Designing a Nanobody Against the Prefoldin Alpha Subunit

The target is the alpha subunit of prefoldin from Chytridiomycetes, a group of fungi; the sequence used here may be one domain of the protein. Prefoldin is a chaperone that holds unfolded proteins and hands them on to a chaperonin.

Target sequence: MALTPEVAQKVLTEIQNKIVETSRQLSIVRAQLSTRDREKRVCELTVKELASLDSNTGSYRAVGKMFIQEPLPGLIKELETRKQESEREAKNFERAAGKLERDLNDAQNTWKEIMHRAKPAA

The binder is a nanobody, a single antibody domain that usually meets its target through three loops, CDR1, CDR2 and CDR3. Its residues are numbered sequentially along the chain, not by an antibody scheme.

Starting binder sequence: QVKLEESGGGLVQAGGSLRLSCAASGSTSSILEVGWFRQAPGKEREFVADIFWSGGSTYYADSVKGRFTIYRDNYKNTVYLQMNSLKPEDTAVYYCNALLLSTAKDYWGQGTQVTVSS

The two are predicted to dock like this:
């Protein structure tokens, strides 16, 4: 069914709005994913470095502007917990990103199809 | 923080319909998506449908496509799951889930029982 110029313009405007909003959400979701992946890697590397220390070596944790000695096994356990939380959070955003990427691709393809069919010979 | 309250579950004959509601309260402006999951006795929780809070894009499990519709009231913080053509295999506890953009955490309701008799 052929589209009138007025109907085609309304449809293209709606699709453009969908593309813009989906792209904005995807950008935010990707930033959150990147942050959570970075937090996971920091925890992994810190645990690896701490695991090479002698069990008698003290370790310190900042508490405001003070430092307290904290046993290495407790600090390592805290870092492993934070790593696991970052992994779960990243998985949530990865799943959402996949859905948004599909939506964006579908909207862009629909835009291209309408523009191709509405393209005048003039 | 977000709190989710489900309602609308119950007993219905096969072929019947139910509408589930998930009312969200708290910091709802940071919700990215709300979804429904279900868990039958002795089975793992499975995805049913979800909807993005802004923009309204929806996704469905293959087992419910064409029978279930998820939608949101634009003026309420409530997501609905309209379940039509219900089958005994749809019997489960249905849980609402919200994923928040700001915390990357998901929040769950307490669930509502749906029982479909043959």
């Amino acid at each position: 069914m052929a589209l009138t110029p007025e109907v085609a313009q309304k449809v293209l405007t709606e699709i453009q709005n969908k593309i813009v909003e989906t792209s904005r959400q995807l950008s935010i979701v990707r930033a959150q994913l990147s942050t959570r992946d970075r937090e996971k890697r920091v925890c992994e590397l810190t645990v690896k470095e701490l695991a090479s220390l002698d069990s008698n070596t003290g370790s310190y944790r900042a508490v405001g502007k003070m430092f307290i000695q904290e046993p290495l096994p407790g600090l390592i356990k805290e870092l492993e917990t934070r790593k696991q939380e970052s992994e779960r959070e990243a998985k949530n955003f990865e799943r959402a990103a996949g859905k948004l990427e599909r939506d964006l691709n579908d909207a862009q393809n629909t835009w291209k199809e309408i523009m191709h069919r509405a393209k005048p010979a003039a | 923080q977000v709190k989710l309250e489900e309602s609308g579950g119950g007993l219905v004959q096969a072929g019947g319909s139910l509408r589930l509601s998930c009312a969200a309260s708290g910091s709802t402006s940071s919700i990215l998506e709300v979804g429904w999951f279900r868990q039958a006795p002795g089975k793992e929780r499975e995805f049913v449908a979800d909807i993005f809070w802004s923009g309204g894009s929806t996704y469905y499990a293959d087992s419910v496509k064409g029978r279930f519709t998820i939608y949101r009231d634009n003026y309420k913080n409530t997501v609905y799951l309209q379940m039509n053509s219900l089958k005994p295999e749809d019997t489960a506890v249905y849980y609402c889930n919200a994923l928040l953009l700001s915390t990357a955490k998901d929040y769950w309701g307490q669930g509502t029982q749906v029982t479909v008799s043959s």

The target site is helical. One stretch runs from Lys18 to Arg36 and another from Arg88 to Asp106. Much of the surface is basic, with Arg24, Arg36, Arg95, Lys99 and Arg102 among its residues, but Glu21, Glu89, Asp103 and Asp106 add acidic spots, and Ile28, Ala96 and Leu100 offer greasy ones. Every structure and every ranking in these notes is computed; no experiment stands behind any of them.

The starting design has no reliably predicted pose, so its contacts cannot be read. Each new design is compared with the best design so far, and its substitutions are kept only if it becomes the new best.

The first design combines S57K in CDR2 with T103R and A104L in CDR3. Computed against the best design so far, which is the start, the trio is negative for binding. Neither binder gives a pose firm enough to show what these residues touch. Two of the three substitutions add positive charge, which may suit a largely basic site poorly, but the trial cannot separate them. The start is kept.

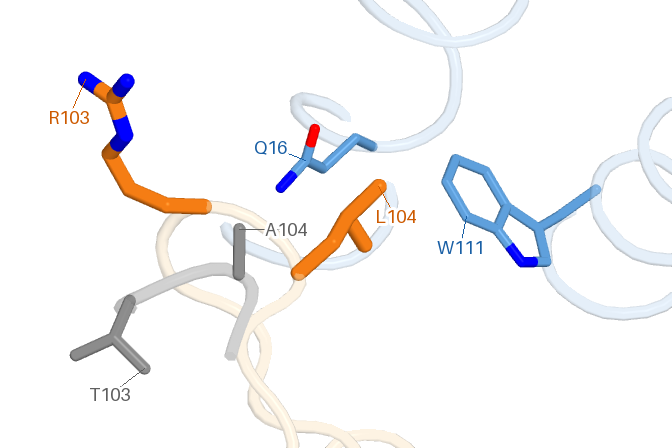
Close-up of A104L and T103R, with the old binder laid onto the new pose: old side chains gray, new ones orange, and the target's Gln16 and Trp111 blue. Dashes in these pictures mark polar contacts in a single prediction; the description keeps to bonds found in a majority of the models.

The next design, again built on the start, carries L32Y in CDR1, S57K in CDR2 and L101V in CDR3. There is reason to expect that this combination makes binding to the target weaker. The pose is uncertain before and after, so no contact can be said to be gained or lost. L101V trims a greasy side chain and L32Y adds a polar hydroxyl, yet the contacts cannot say which substitution matters. The start remains the best design so far.

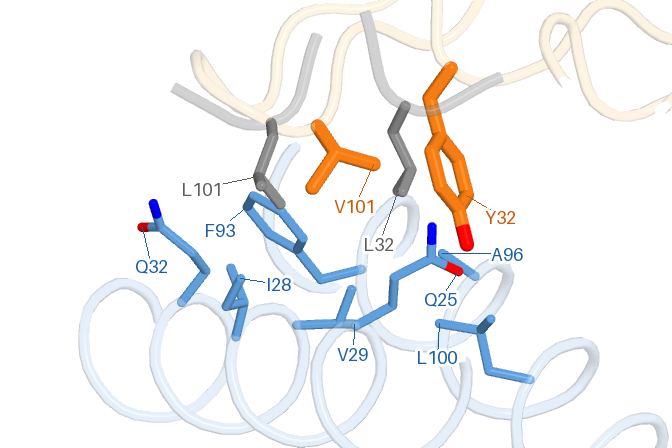
Close-up of L101V and L32Y, with the target's Gln25, Ile28, Val29, Gln32, Phe93, Ala96 and Leu100.

Now take D50E and F52W, both in CDR2, together with A104V in CDR3. This design earns the annotation "probably a worse binder". D50E keeps the negative charge on a longer side chain, F52W enlarges an aromatic, and A104V adds a little bulk. With no dependable pose on either side, the contacts do not explain the result, and none of the three can be singled out. Nothing is carried forward.

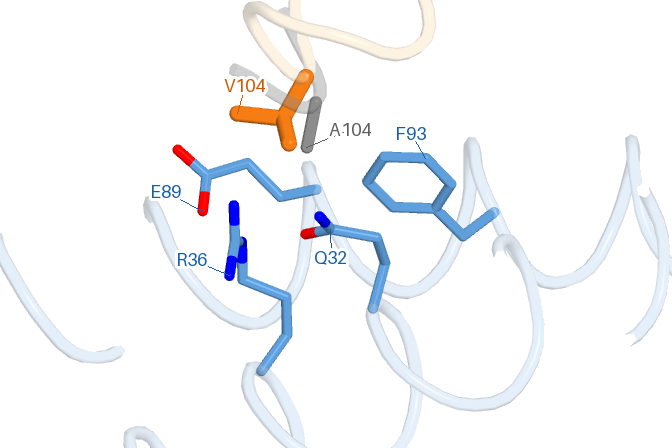
Close-up of A104V, with the target's Gln32, Arg36, Glu89 and Phe93.

The following design joins L32P in CDR1, Y59H in CDR2 and D106V in CDR3. Carrying all three, the binder is probably weaker than the best design so far. The interface is again too poorly resolved to list contacts. One possible factor is that D106V removes a negative charge that a basic site could use, though the other two substitutions may matter as much. The start stays in place.

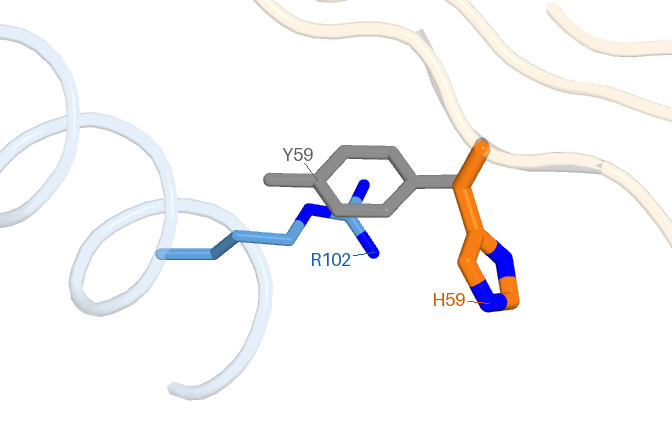
Close-up of Y59H, with the old binder laid onto the new pose and the target's Arg102.

A single substitution comes next: Y59F in CDR2. Computed against the best design so far, it is flat for binding. Its contacts are unknown in both versions. Phenylalanine keeps the aromatic ring and loses only the hydroxyl, so a small effect is plausible. The start is retained.

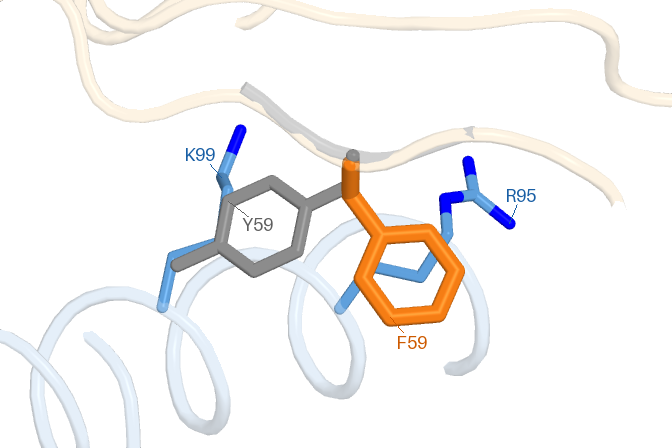
Close-up of Y59F, with the old binder laid onto the new pose and the target's Arg95 and Lys99.

D50Y, also in CDR2, is tried alone on the start. There is reason to expect that it makes binding to the target weaker. No trustworthy contacts are available for Asp50 or for Tyr50. The substitution trades a small acid for a large, uncharged aromatic, and losing the negative charge may hurt beside so many basic target residues. Asp50 is kept.

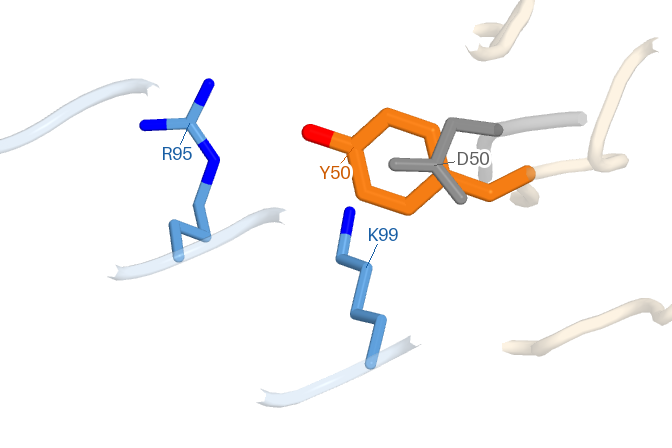
Close-up of D50Y, with the target's Arg95 and Lys99.

In CDR3, L99R is tested by itself. The annotation here is "probably a worse binder". The predicted pose is still too unsure to show what either side chain meets. The substitution swaps a greasy side chain for a positively charged one, and repulsion from the basic site is a reasonable guess at the cause. Leu99 stays.

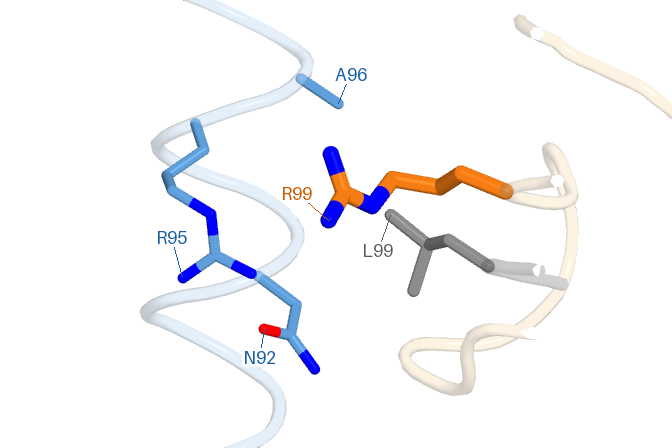
Close-up of L99R, with the target's Asn92, Arg95 and Ala96.

The next design puts S57K in CDR2 together with L101D and A104W in CDR3. With these three aboard, the binder is probably weaker than the best design so far. As before, there are no reliable contacts to compare. L101D replaces a greasy residue with a charged one and A104W puts a very large side chain where a very small one was; either could be costly, but the trial does not isolate them. The start is still the best design so far.

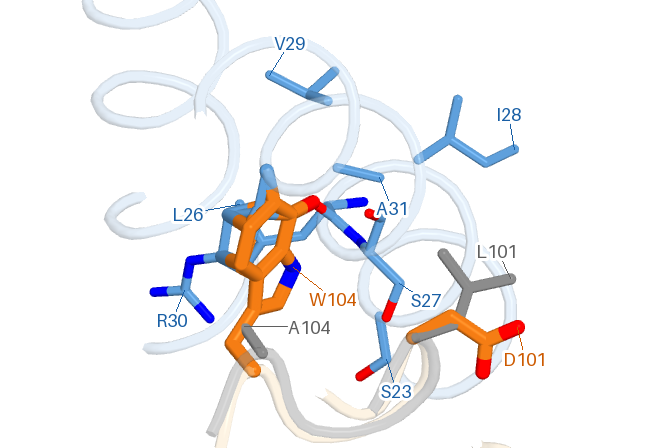
Close-up of A104W and L101D, with the old binder laid onto the new pose and the target's Ser23, Leu26, Ser27, Ile28, Val29, Arg30 and Ala31.

F52N, in CDR2, is a lone substitution on the start. Computed against the best design so far, it is positive for binding. Phe52 had no readable contacts, whereas the new design has a pose that can be interpreted: the binder's Asn52 lies against the target's Lys99 and hydrogen-bonds to its Asp103. A small polar side chain plausibly suits this charged patch better than a greasy ring. F52N is carried forward.

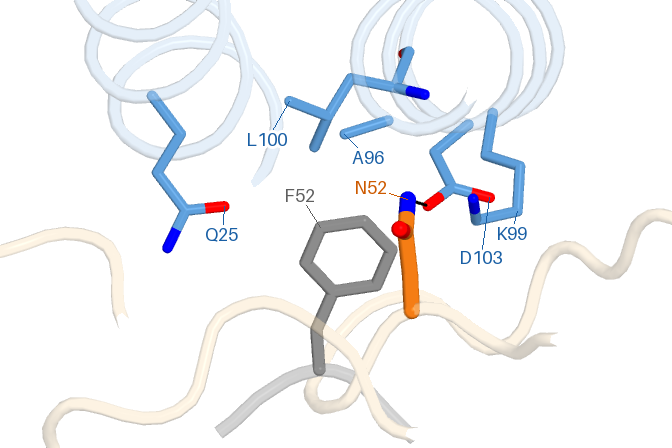
Close-up of F52N, with the target's Gln25, Ala96, Lys99, Leu100 and Asp103.

With contacts now visible, D50Q is tried in CDR2. There is reason to expect that it makes binding to the target much weaker. In the best design so far, the binder's Asp50 forms salt bridges with the target's Arg95 and Lys99. Gln50 is uncharged and cannot form them, and the confident pose disappears with the substitution. Loss of charge pairing is the likely reason. Asp50 is kept.

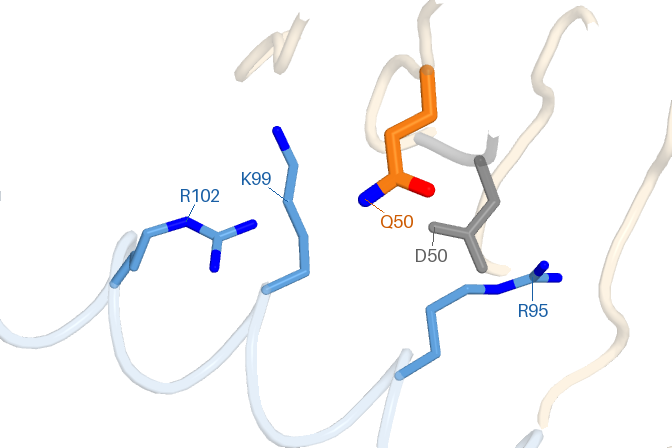
Close-up of D50Q, with the target's Arg95, Lys99 and Arg102.

D50E asks a finer question at the same position, because it preserves the charge. The annotation is "probably a much worse binder". The salt bridges from Asp50 to the target's Arg95 and Lys99 are the starting point again, and with Glu50 the pose is once more unreliable. Glutamate is longer than aspartate, so side-chain length seems to matter here as well as charge. Asp50 stays.

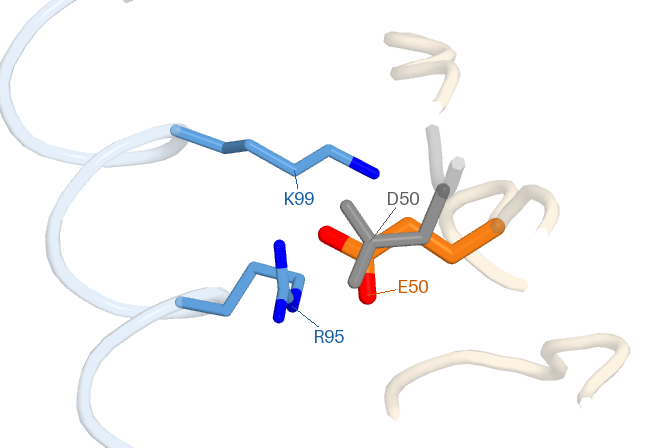
Close-up of D50E, with the target's Arg95 and Lys99.

E33F is in CDR1. Carrying it, the binder is probably stronger than the best design so far. Glu33 had a salt bridge with the target's Lys99; Phe33 instead packs against Ala96 and Lys99. Elsewhere, the binder's Asn52 and Ser54 gain hydrogen bonds to the target's Gln25 and Tyr59 gains packing on Arg102, while Asp50 loses its salt bridge with Arg95, Phe47 its packing on Arg95 and Asn52 its packing on Lys99. Greasy contact apparently repays the lost charge pair. E33F joins F52N in the best design so far.

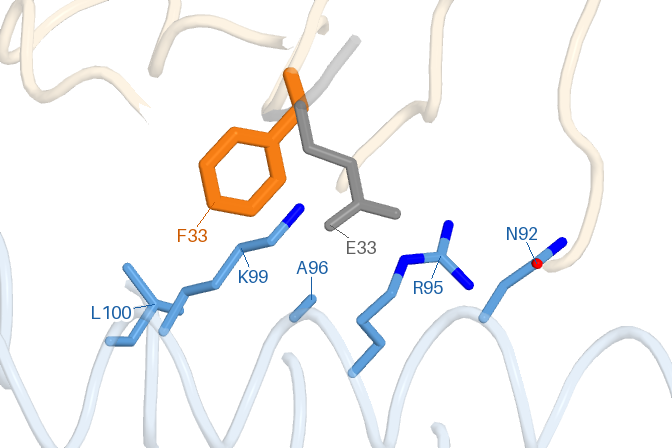
Close-up of E33F, with the target's Asn92, Arg95, Ala96, Lys99 and Leu100.

Y59Q returns to CDR2. Computed against the best design so far, it is negative for binding. Tyr59 packs on the target's Lys99, Arg102 and Asp103 and hydrogen-bonds to Asp103. Gln59 still packs on Lys99 and Arg102, but its hydrogen bond goes to Arg102 and the Asp103 contacts are gone. In CDR3, Leu99 gains contact with Ala96, while Ser102 loses a backbone hydrogen bond to Gln32 and Ala104 its packing on Arg36. The missing aromatic ring is a likely part of the cost. Tyr59 is kept.

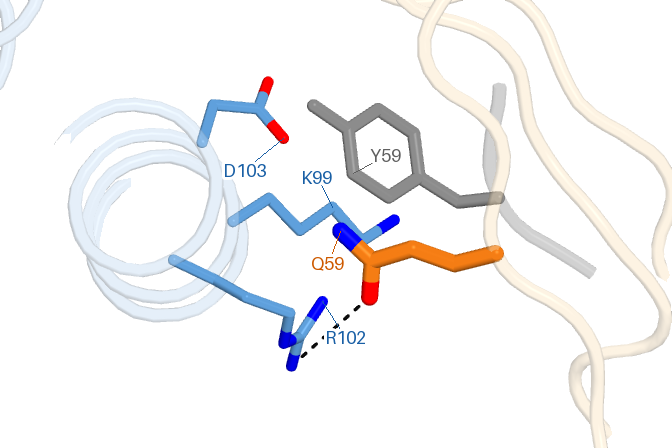
Close-up of Y59Q, with the target's Lys99, Arg102 and Asp103.

A104G, in CDR3, removes a single methyl group. There is reason to expect that it makes binding to the target much stronger. Ala104 packs on the target's Arg36 and Glu89; Gly104 gives up that packing, and its backbone hydrogen-bonds to Asn92. Nearby, the binder's Lys105 gains packing on Glu89 while its Asp106 loses a hydrogen bond to Asn92. The smaller residue may let the loop fit more closely. A104G is carried forward.

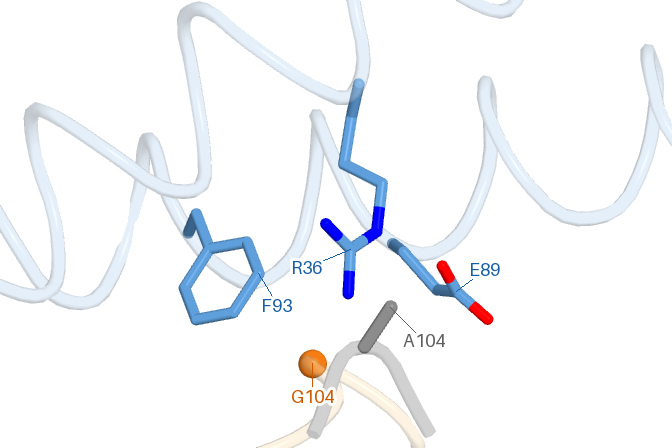
Close-up of A104G, with the target's Arg36, Glu89 and Phe93.

The next design combines S30D in CDR1 with L100G and S102R in CDR3. The annotation is "probably a neutral change". Residue 30 has no lasting target contact in either form, and residue 100 only grazes Phe93 in both. Ser102 had a backbone hydrogen bond to the target's Gln32; Arg102 makes one to Arg36 and packs on Ile28, but sits near the like-charged Arg24. The binder's Asp106 regains its hydrogen bond to Asn92, and Lys105 loses its packing on Glu89. These gains and losses may roughly cancel. None of the three is adopted.

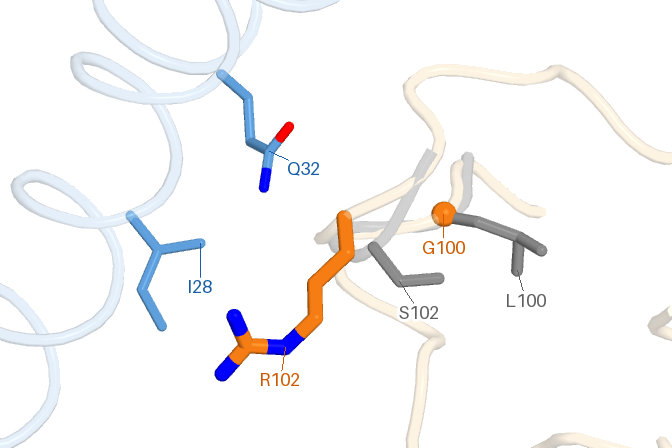
Close-up of S102R and L100G, with the target's Ile28 and Gln32.

Another combination carries F33Y in CDR1, G55T in CDR2 and S102R in CDR3. With all three, the binder is probably stronger than the best design so far. Phe33 packs on the target's Ala96, Lys99 and Leu100. Tyr33 keeps the last two, adds packing on Asp103, and hydrogen-bonds to Asp103 and to the backbone of Lys99 and Leu100. Thr55 packs on Glu21, where Gly55 had no steady contact. Arg102 packs on Ile28, again near Arg24, in place of Ser102's backbone hydrogen bond to Gln32. Asp50 gains a salt bridge with Arg102, while Tyr59 loses its packing on Lys99. Tyrosine's added hydroxyl is a plausible contributor, but the gain belongs to the group. All three are carried forward.

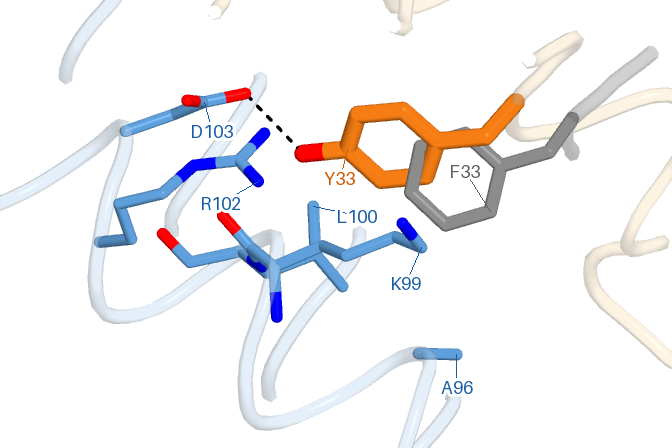
Close-up of F33Y, with the target's Ala96, Lys99, Leu100, Arg102 and Asp103.

This is the overall best design, predicted to be far better than the start. It carries E33Y, F52N, G55T, S102R and A104G.

Final binder sequence: QVKLEESGGGLVQAGGSLRLSCAASGSTSSILYVGWFRQAPGKEREFVADINWSTGSTYYADSVKGRFTIYRDNYKNTVYLQMNSLKPEDTAVYYCNALLLRTGKDYWGQGTQVTVSS

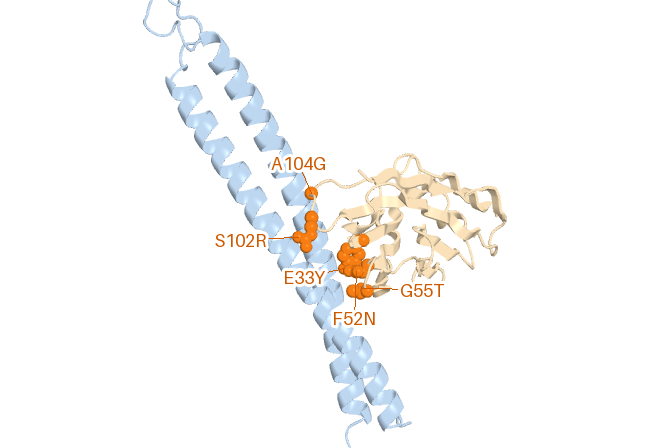
The whole final complex, with the target pale blue, the binder pale orange, and the side chains that differ from the start as orange spheres.

What does this target want from a binder? The predictions favor a short acid at binder position 50, where Asp50 pairs with the target's Lys99 and Arg102 in the final model. Glutamine, glutamate and tyrosine each fare worse there when tried alone, so both charge and size seem to count. Position 52 favors small and polar: asparagine improves on phenylalanine and ends up hydrogen-bonded to Gln25.

Position 33 favors an aromatic side chain over glutamate. Phenylalanine shows this alone; tyrosine's further benefit is less certain, because it arrives with two other substitutions. Position 59 also appears to want an aromatic ring, since phenylalanine is predicted to be neutral and glutamine worse.

In CDR3, glycine is strongly favored at position 104, and the designs with leucine, valine or tryptophan there all rank worse, though always in company. Leucine is the better choice at 99, where it packs on Arg95, Ala96 and Lys99 and where arginine is unfavorable. Leu101, packed on Gln25 and Ile28, is probably best left greasy and full-sized, and Asp106, salt-bridged to Arg95, is probably best left acidic, but both were changed only within combinations. Position 102 tolerates arginine despite the nearby Arg24, so added positive charge is a risk to weigh by position. Lysine at 57 appears only in designs that rank worse, never alone.

In short, the predictions favor a short acid facing the basic patch, aromatics beside it, and a slim CDR3 at position 104, and they advise against bulk at that position and against losing the charge at position 50.